A nanobody against a Laceyella ChrR cupin-like domain-containing protein

The starting design was a nanobody whose three binding loops lay mainly against the strands of its target, a ChrR cupin-like domain-containing protein from Laceyella. All structures and binding effects described here were computed, and none was measured.

Target sequence: MNRIYLIRRNERDYIQVGSGVSMSYLRKEADEYSLVLKMEPGSRFPMHGHHGGEQIYVVNGRVKIGQFELNEGDYFFTPFNHTQTLETEEGCNLLVCSAKKVDSAHHFSQAETTA

Starting nanobody: QVQLVESGGGLVQAGGSLTLSCVASGRTSDISVIGWFRQAPGKEREFVAAILDVFGATNYADSVKGRFTISRDDAKNTVYLQMNSLKPEETAVYYCAAIVRPKAHLREEYVDYWGQGTQVTVSS

Structure prediction before any mutation:
């Protein structure tokens, strides 16, 4: 969709993607996406990186991503093909956006080996 | 544009298994959710299963949970529906369906592309 649009908070269309975890798309154009991930208290979600990785912003609540604890307003980046477990005790809402693939064929192959 | 081609339908005994395939071609990167509907004779077309582009999240109709599994092979642009413990009432034409808008629910009114359908017949 190549035009200005607005999605009100109450117009979000959530679908369950895990136990106590739901998502709503905000944008989807080919490999580009933005979505809200809603996690209920006590939920866990194994998030597998997509294409160029994910940008994660904590809209509200608290979330543990792997060994990192994030609070409201924190930003987290995970590269392509990383799996990170998201955990929340209190619940949270996260903005999750695709990252642009910083890529050549050579770089893409090395990104899969992870540090 | 997206084209969807189903295969794998046929005749199977009650309690048996069958795997359907849906090969997607064209602008397949635009697909946000893809899955299956079915239509039994004289009935409305109904949702069976879907798989989202992101996270590989799956959703099933209550009537097939635990017996059917949807999966995909991105290298082949193919979505599979593994159907186990089939019942005679599951005799229907099965349709592959895709949405290319930012929708996560595979609802019939949002479907942008349909396959031709493949017949599944479950003998009692």
């Amino acid at each position: 969709m190549n035009r200005i649009y607005l999605i009100r908070r109450n117009e979000r269309d959530y679908i369950q993607v895990g136990s106590g975890v739901s998502m709503s798309y905000l944008r989807k154009e080919a490999d580009e996406y933005s979505l809200v991930l809603k996690m209920e208290p006590g939920s866990r979600f194994p998030m597998h990186g997509h294409h160029g990785g994910e940008q994660i912003y904590v809209v509200n609540g608290r979330v543990k991503i792997g060994q990192f604890e994030l609070n409201e307003g924190d930003y987290f980046f995970t590269p392509f093909n990383h799996t990170q477990t998201l955990e929340t005790e209190e619940g949270c809402n996260l903005l999750v956006c695709s990252a642009k693939k910083v890529d050549s064929a050579h770089h893409f192959s090395q990104a899969e080996t992870t540090a | 544009q997206v084209q969807l081609v189903e295969s794998g339908g046929g005749l199977v005994q009650a309690g048996g298994s069958l795997t359907l395939s849906c090969v997607a071609s064209g602008r397949t990167s635009d697909i946000s959710v893809i899955g299956w509907f079915r239509q039994a004779p004289g009935k409305e077309r109904e949702f069976v299963a879907a798989i989202l582009d992101v996270f590989g999240a799956t959703n099933y109709a209550d009537s097939v949970k635990g017996r059917f599994t949807i999966s995909r092979d991105d290298a082949k642009n193919t979505v599979y529906l593994q159907m186990n413990s089939l019942k005679p009432e599951e005799t229907a034409v099965y349709y592959c369906a895709a949405i290319v808008r930012p929708k996560a629910h595979l609802r019939e009114e949002y479907v942008d592309y349909w396959g031709q359908g493949t017949q599944v017949t479950v003998s009692s």

Residues are numbered sequentially along each chain, with no antibody numbering scheme. CDR1 (S29, S32) sat by target Y25, K28 and A30. In CDR2, D53 formed a salt bridge with target K28, while F55 lay against a hydrophobic patch. CDR3 (P102, A104, H105) covered target D13, Y14, I15 and Y25. Every substitution below is in the binder.

1. The first mutant carried L52→E and F55→Y in CDR2. L52 had rested on target I15 and M23, and F55 on M23, L35, F45 and M47. Predicted binding was stronger, and this became the best design so far. E52 hydrogen-bonded to target Y25, while Y55 traded M47 for V17. Adding a polar link while keeping an aromatic ring on the patch may have helped, though neither substitution was tested alone.

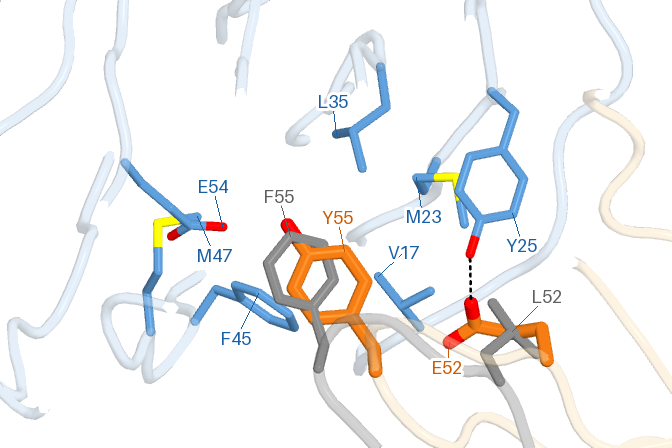
L52→E and F55→Y near target M23, Y25, L35 and F45, with old side chains gray, new ones orange and target residues blue. Dashes in these pictures mark polar contacts in a single prediction; the text follows the consensus of the predictions, so the two can differ.

2. S29→L and I31→E altered CDR1. Both old residues had hydrogen-bonded to target K28 through their backbones, and S29 also touched A30. Predicted binding was essentially unchanged, and neither substitution was kept. L29 had no lasting contact and E31 only grazed target K28, suggesting that the old contacts contributed little or were offset elsewhere.

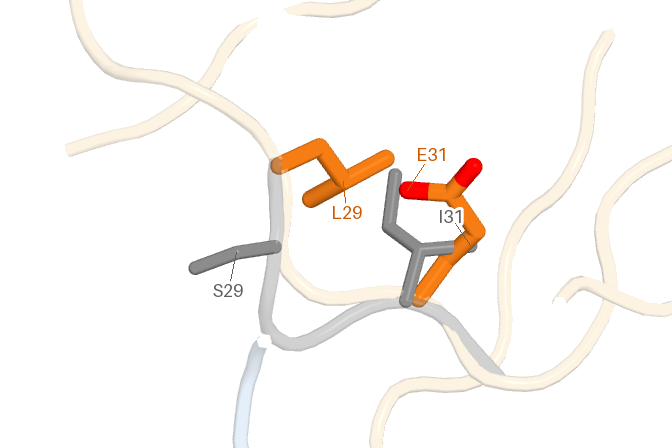
S29→L and I31→E, with the old binder overlaid on the new pose and no target residue near enough to draw.

3. S29→L was paired with E52→M, replacing the serine by target K28 and A30 and the glutamate that touched M23 and bonded to Y25. The mutant was predicted to bind more weakly. L29 kept the serine's contacts. M52 lay against target I15, M23 and Y25, but that packing probably failed to make up for the lost hydrogen bond.

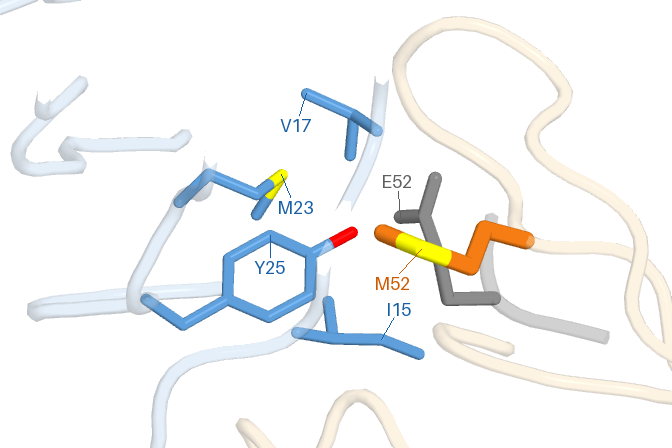
E52→M beside target I15, V17, M23 and Y25.

4. This mutant combined D30→M, V54→F and A57→F. D30 had bonded to the backbone of target A30, V54 had touched Y25 and Y33, and A57 had touched V17. Predicted binding was far weaker. No reliable pose emerged, so crowding by the two new rings is only a guess.

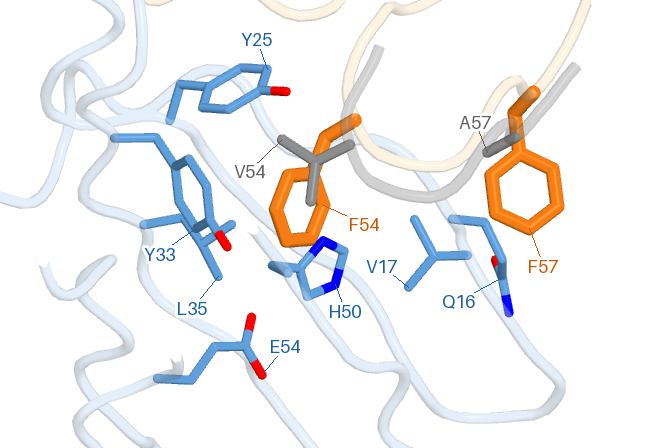
V54→F and A57→F near target V17, Y25 and Y33.

5. E52→W, P102→W and A104→Q came next. E52 had bonded to target Y25, P102 had lain along Y25, L26 and R27, and A104 had contacted D13, I15 and Y25. The prediction was for much weaker binding, with the nanobody's placement uncertain. Larger side chains converging on target Y25 may simply not have fitted.

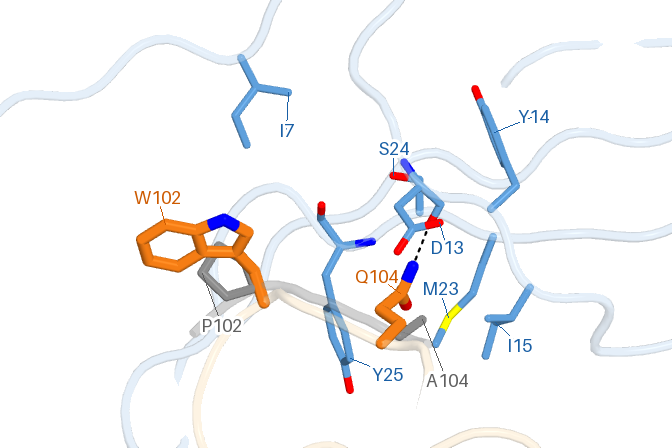
P102→W and A104→Q near target D13, I15 and Y25.

6. S29→G and E52→G removed the side chains that touched target A30 and target M23 and Y25, respectively. Binding was predicted to weaken. G29 kept the backbone bond to target K28, but G52 made no lasting contact, which made position 52 the likelier cause.

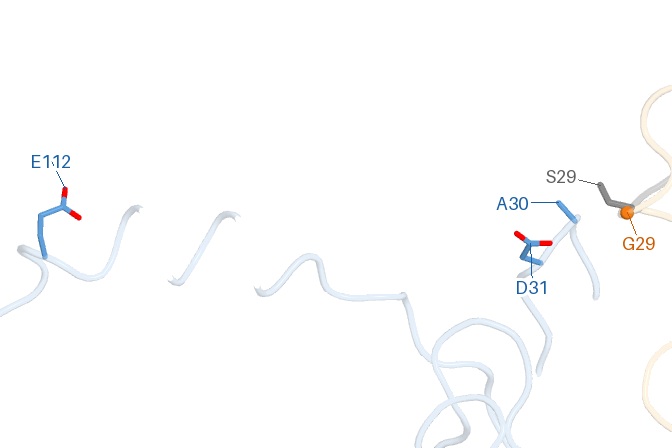
S29→G near target A30 and D31.

7. E52→L restored the original leucine at target M23 and Y25, while A104→H replaced the alanine by D13, I15 and Y25. Predicted binding was much weaker. H104 made new backbone-directed hydrogen bonds, but the pose shifted, binder H105 lost its bonds to target D13, and L52 could not bond to Y25. The bulky histidine may have displaced its neighbors.

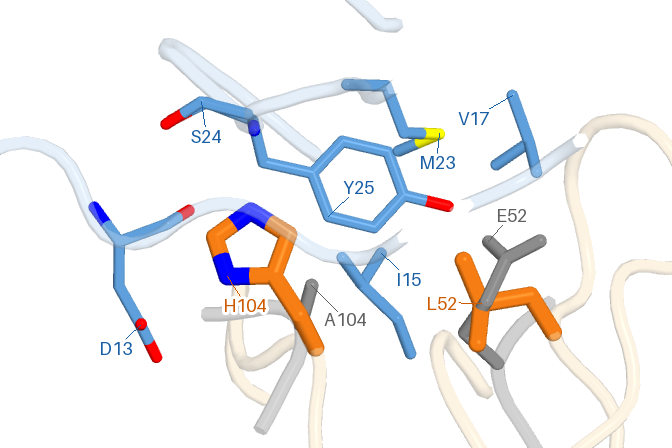
A104→H and E52→L among target D13, I15, M23 and Y25.

8. Y55→V replaced the ring on target V17, M23, L35 and F45, and V100→N changed a CDR3 residue that only brushed K28. This mutant was expected to bind far more weakly. V55 reached only target V17, and N100 just skimmed M1. Uncovering the hydrophobic patch was the probable cost, perhaps compounded by binder D30 approaching the like-charged target E29.

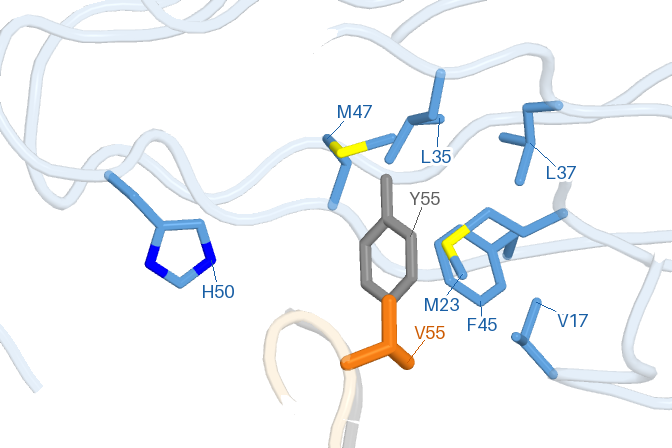
Y55→V facing target V17, M23, L35 and F45.

9. S29→G was combined with A104→V. The serine had contacted target K28 and A30, and the alanine D13, I15 and Y25. Predicted binding grew stronger, and both substitutions were carried forward. G29 added backbone hydrogen bonds with target A30 and D31, and V104 extended its packing to Y14 and M23. A flexible glycine and a compact hydrophobic side chain may each have improved the fit.

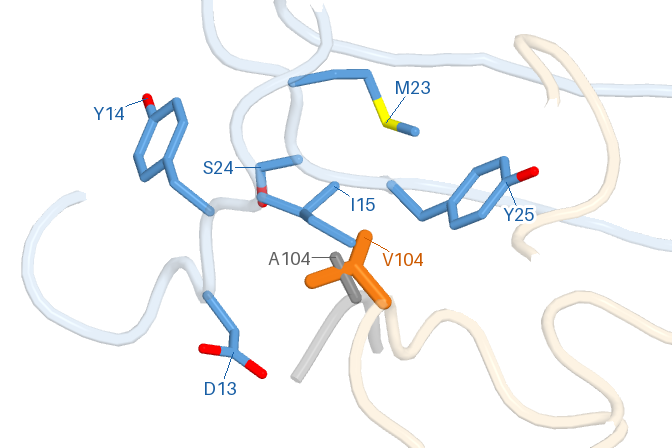
A104→V among target D13, Y14, I15, M23 and Y25.

10. D30→N, V54→T and R101→W changed all three loops. D30 had contacted target E29 and A30, V54 had touched Y25 and Y33, and R101 had no stable partner. With stronger predicted binding, this became the best design so far. W101 spread across target Y5 and Y25 through E29, hydrogen-bonding to E29 and the K28 backbone. T54 added a hydrogen bond to target Y25, while N30 made only glancing contact. The tryptophan's broad footprint was the likeliest contributor, although it was not isolated.

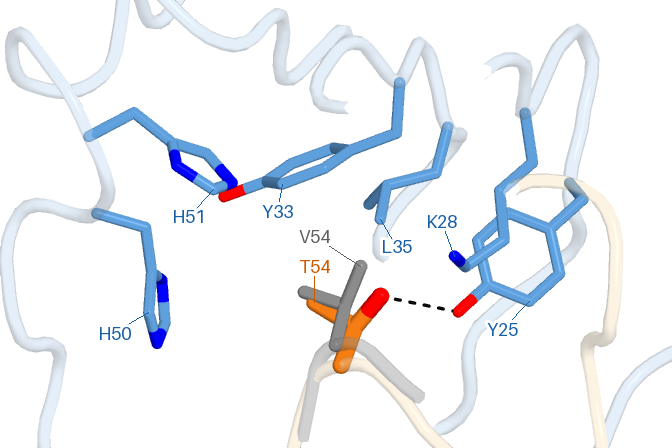
V54→T beside target Y25, K28 and Y33.

11. T54→V and W101→R reverted the threonine bonded to target Y25 and the tryptophan lying along Y25 through E29. Predicted binding was weaker. The pose moved, V54 lacked the side-chain hydrogen bond, and R101 found no partner. The salt bridge from binder R27 to target E29 also disappeared. N30 alone evidently could not sustain the previous gain.

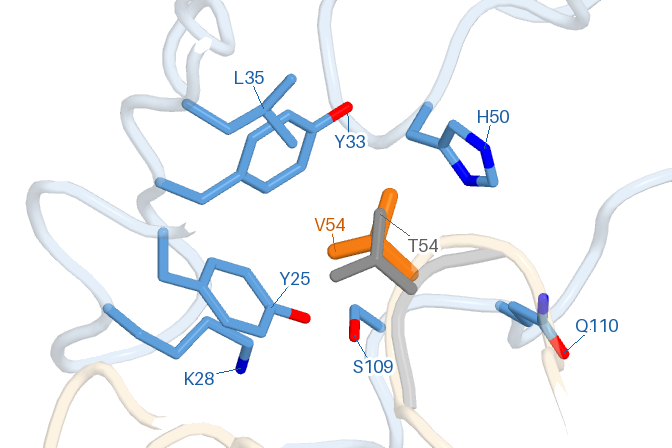
T54→V beside target Y25, K28 and Y33.

12. A57→D and P102→R put charges where the alanine touched target V17 and the proline lightly brushed I7, D13 and Y25. Much weaker binding was predicted, and no pose could be trusted. A carboxylate against valine would plausibly be unfavorable, as might losing proline's rigidity, but no contacts were available to confirm either.

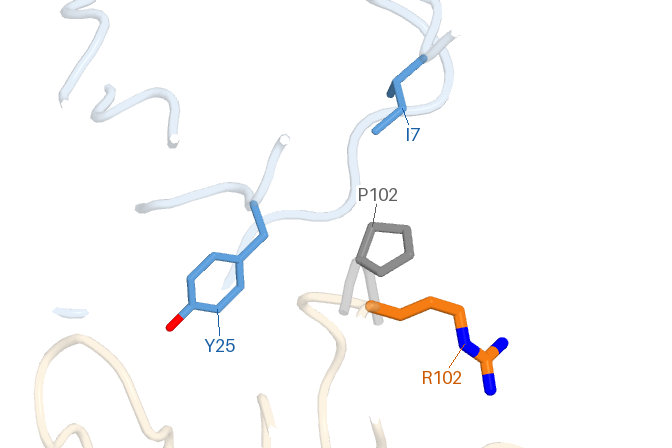
P102→R near target I7 and Y25, with the mutant overlaid on the earlier design's pose.

13. This mutant joined E52→L with W101→R. E52 had touched target I15 and M23 and bonded to Y25, and W101 had covered Y5 and Y25 through E29. Modelled binding weakened. L52 touched target M23 and Y25 without a hydrogen bond, and R101 again sat idle. Either loss could have been responsible.

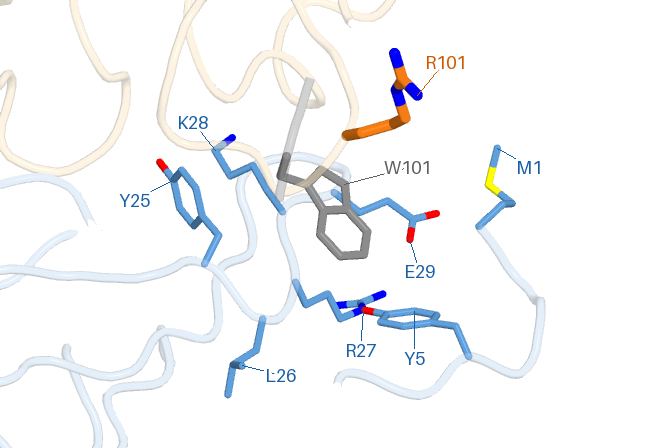
W101→R near target Y5 and Y25 through E29.

14. G29→S, at the residue whose backbone bonded to target K28, accompanied E52→L and W101→R, whose old side chains flanked Y25. Predicted binding was weaker than for the best design so far. S29 regained contact with target A30, which apparently did not compensate for the missing tryptophan and glutamate.

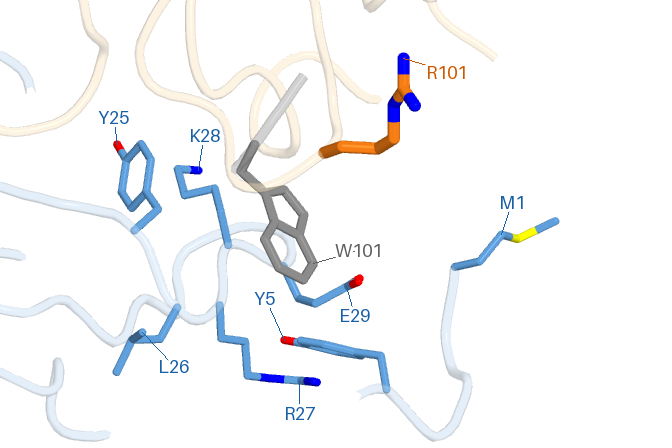
W101→R beside target Y25, L26, R27, K28 and E29.

15. G29→S and S32→M changed the CDR1 residues contacting target K28 and Y25, respectively. The result was weaker predicted binding. M32 reached target Y25, R27 and K28, while binder W101 lost Y25, L26 and R27. The methionine seemed to compete with the tryptophan for the same surface.

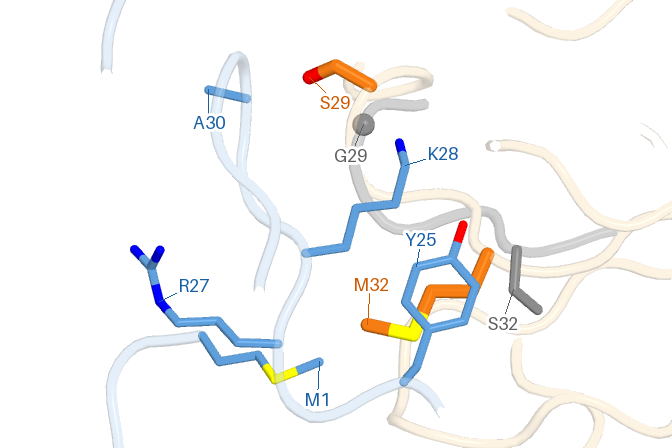
S32→M and G29→S near target Y25, R27, K28 and A30.

16. T54→I, Y55→F and W101→R were made together. T54 had bonded to target Y25, Y55 had covered the hydrophobic patch, and W101 had lain along Y25 through E29. Predicted binding was far weaker. I54 lost the side-chain hydrogen bond and R101 held nothing, whereas F55 kept the tyrosine's packing. The contacts did not explain why this drop exceeded that of mutant 11.

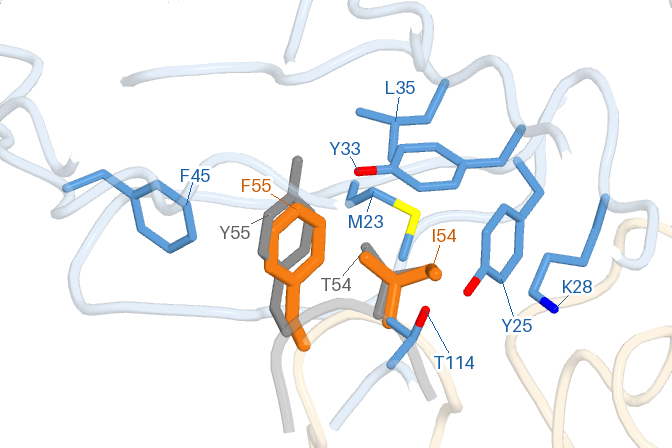
Y55→F and T54→I near target M23, Y25, Y33, L35 and F45.

17. G29→Y and V104→L enlarged the glycine bonded to target K28 and the valine on D13, Y14, I15 and Y25. This mutant was predicted to bind more weakly. Y29 touched target E29 and A30, but L104 lost D13, and the binder's R27 salt bridge and W101 bond to target K28 both vanished. The extra bulk may have unsettled neighboring contacts.

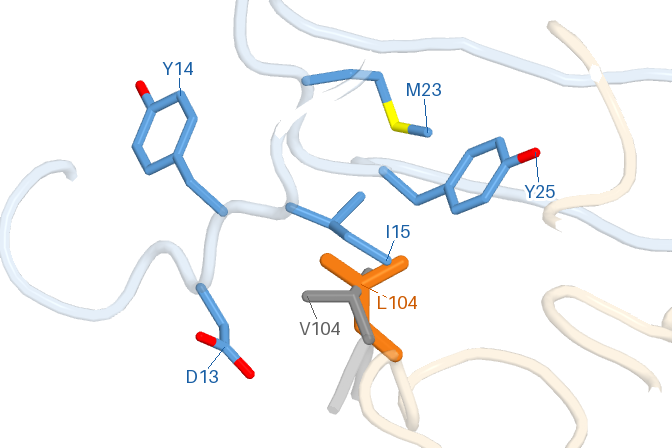
V104→L among target D13, Y14, I15 and Y25.

Mutant 10 was the best design overall, carrying S29→G, D30→N, L52→E, V54→T, F55→Y, R101→W and A104→V. Its modelled interface was confident, and its predicted binding was far stronger than that of the starting design.

Final nanobody: QVQLVESGGGLVQAGGSLTLSCVASGRTGNISVIGWFRQAPGKEREFVAAIEDTYGATNYADSVKGRFTISRDDAKNTVYLQMNSLKPEETAVYYCAAIVWPKVHLREEYVDYWGQGTQVTVSS

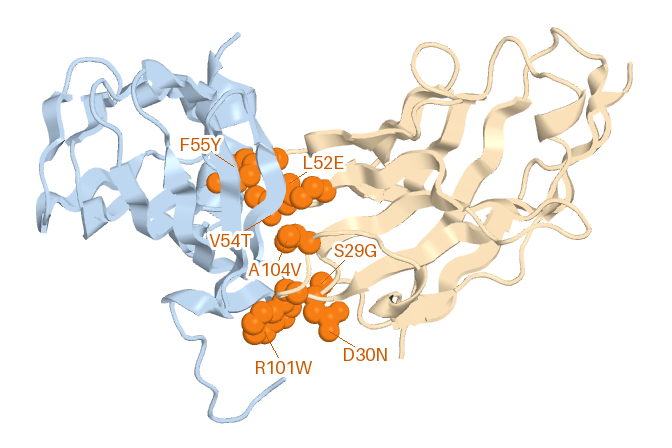
The final complex, with the target pale blue, the binder pale orange and side chains that differ from the start as orange spheres.

Although substitutions were always tested in groups, the predictions favored a binder built around target Y25, with hydrogen-bonding side chains at binder positions 52 (glutamate) and 54 (threonine). They favored aromatic rings at 55, covering target V17, M23, L35 and F45, and at 101, where tryptophan spanned Y25 through E29. Valine suited position 104, against target Y14 and I15, with binder H105 bonding to D13. Salt bridges from binder D53 to target K28 and from binder R27 to target E29 completed the interface, though neither residue was varied.

The predictions also favored keeping positions 29, 32 and 57 small. Changes to avoid included removing either aromatic ring, losing the hydrogen bonds to target Y25 and going larger than valine at 104. Bulk or charge at 57 and 102 appeared only in mutants with no reliable pose, so that warning is less certain.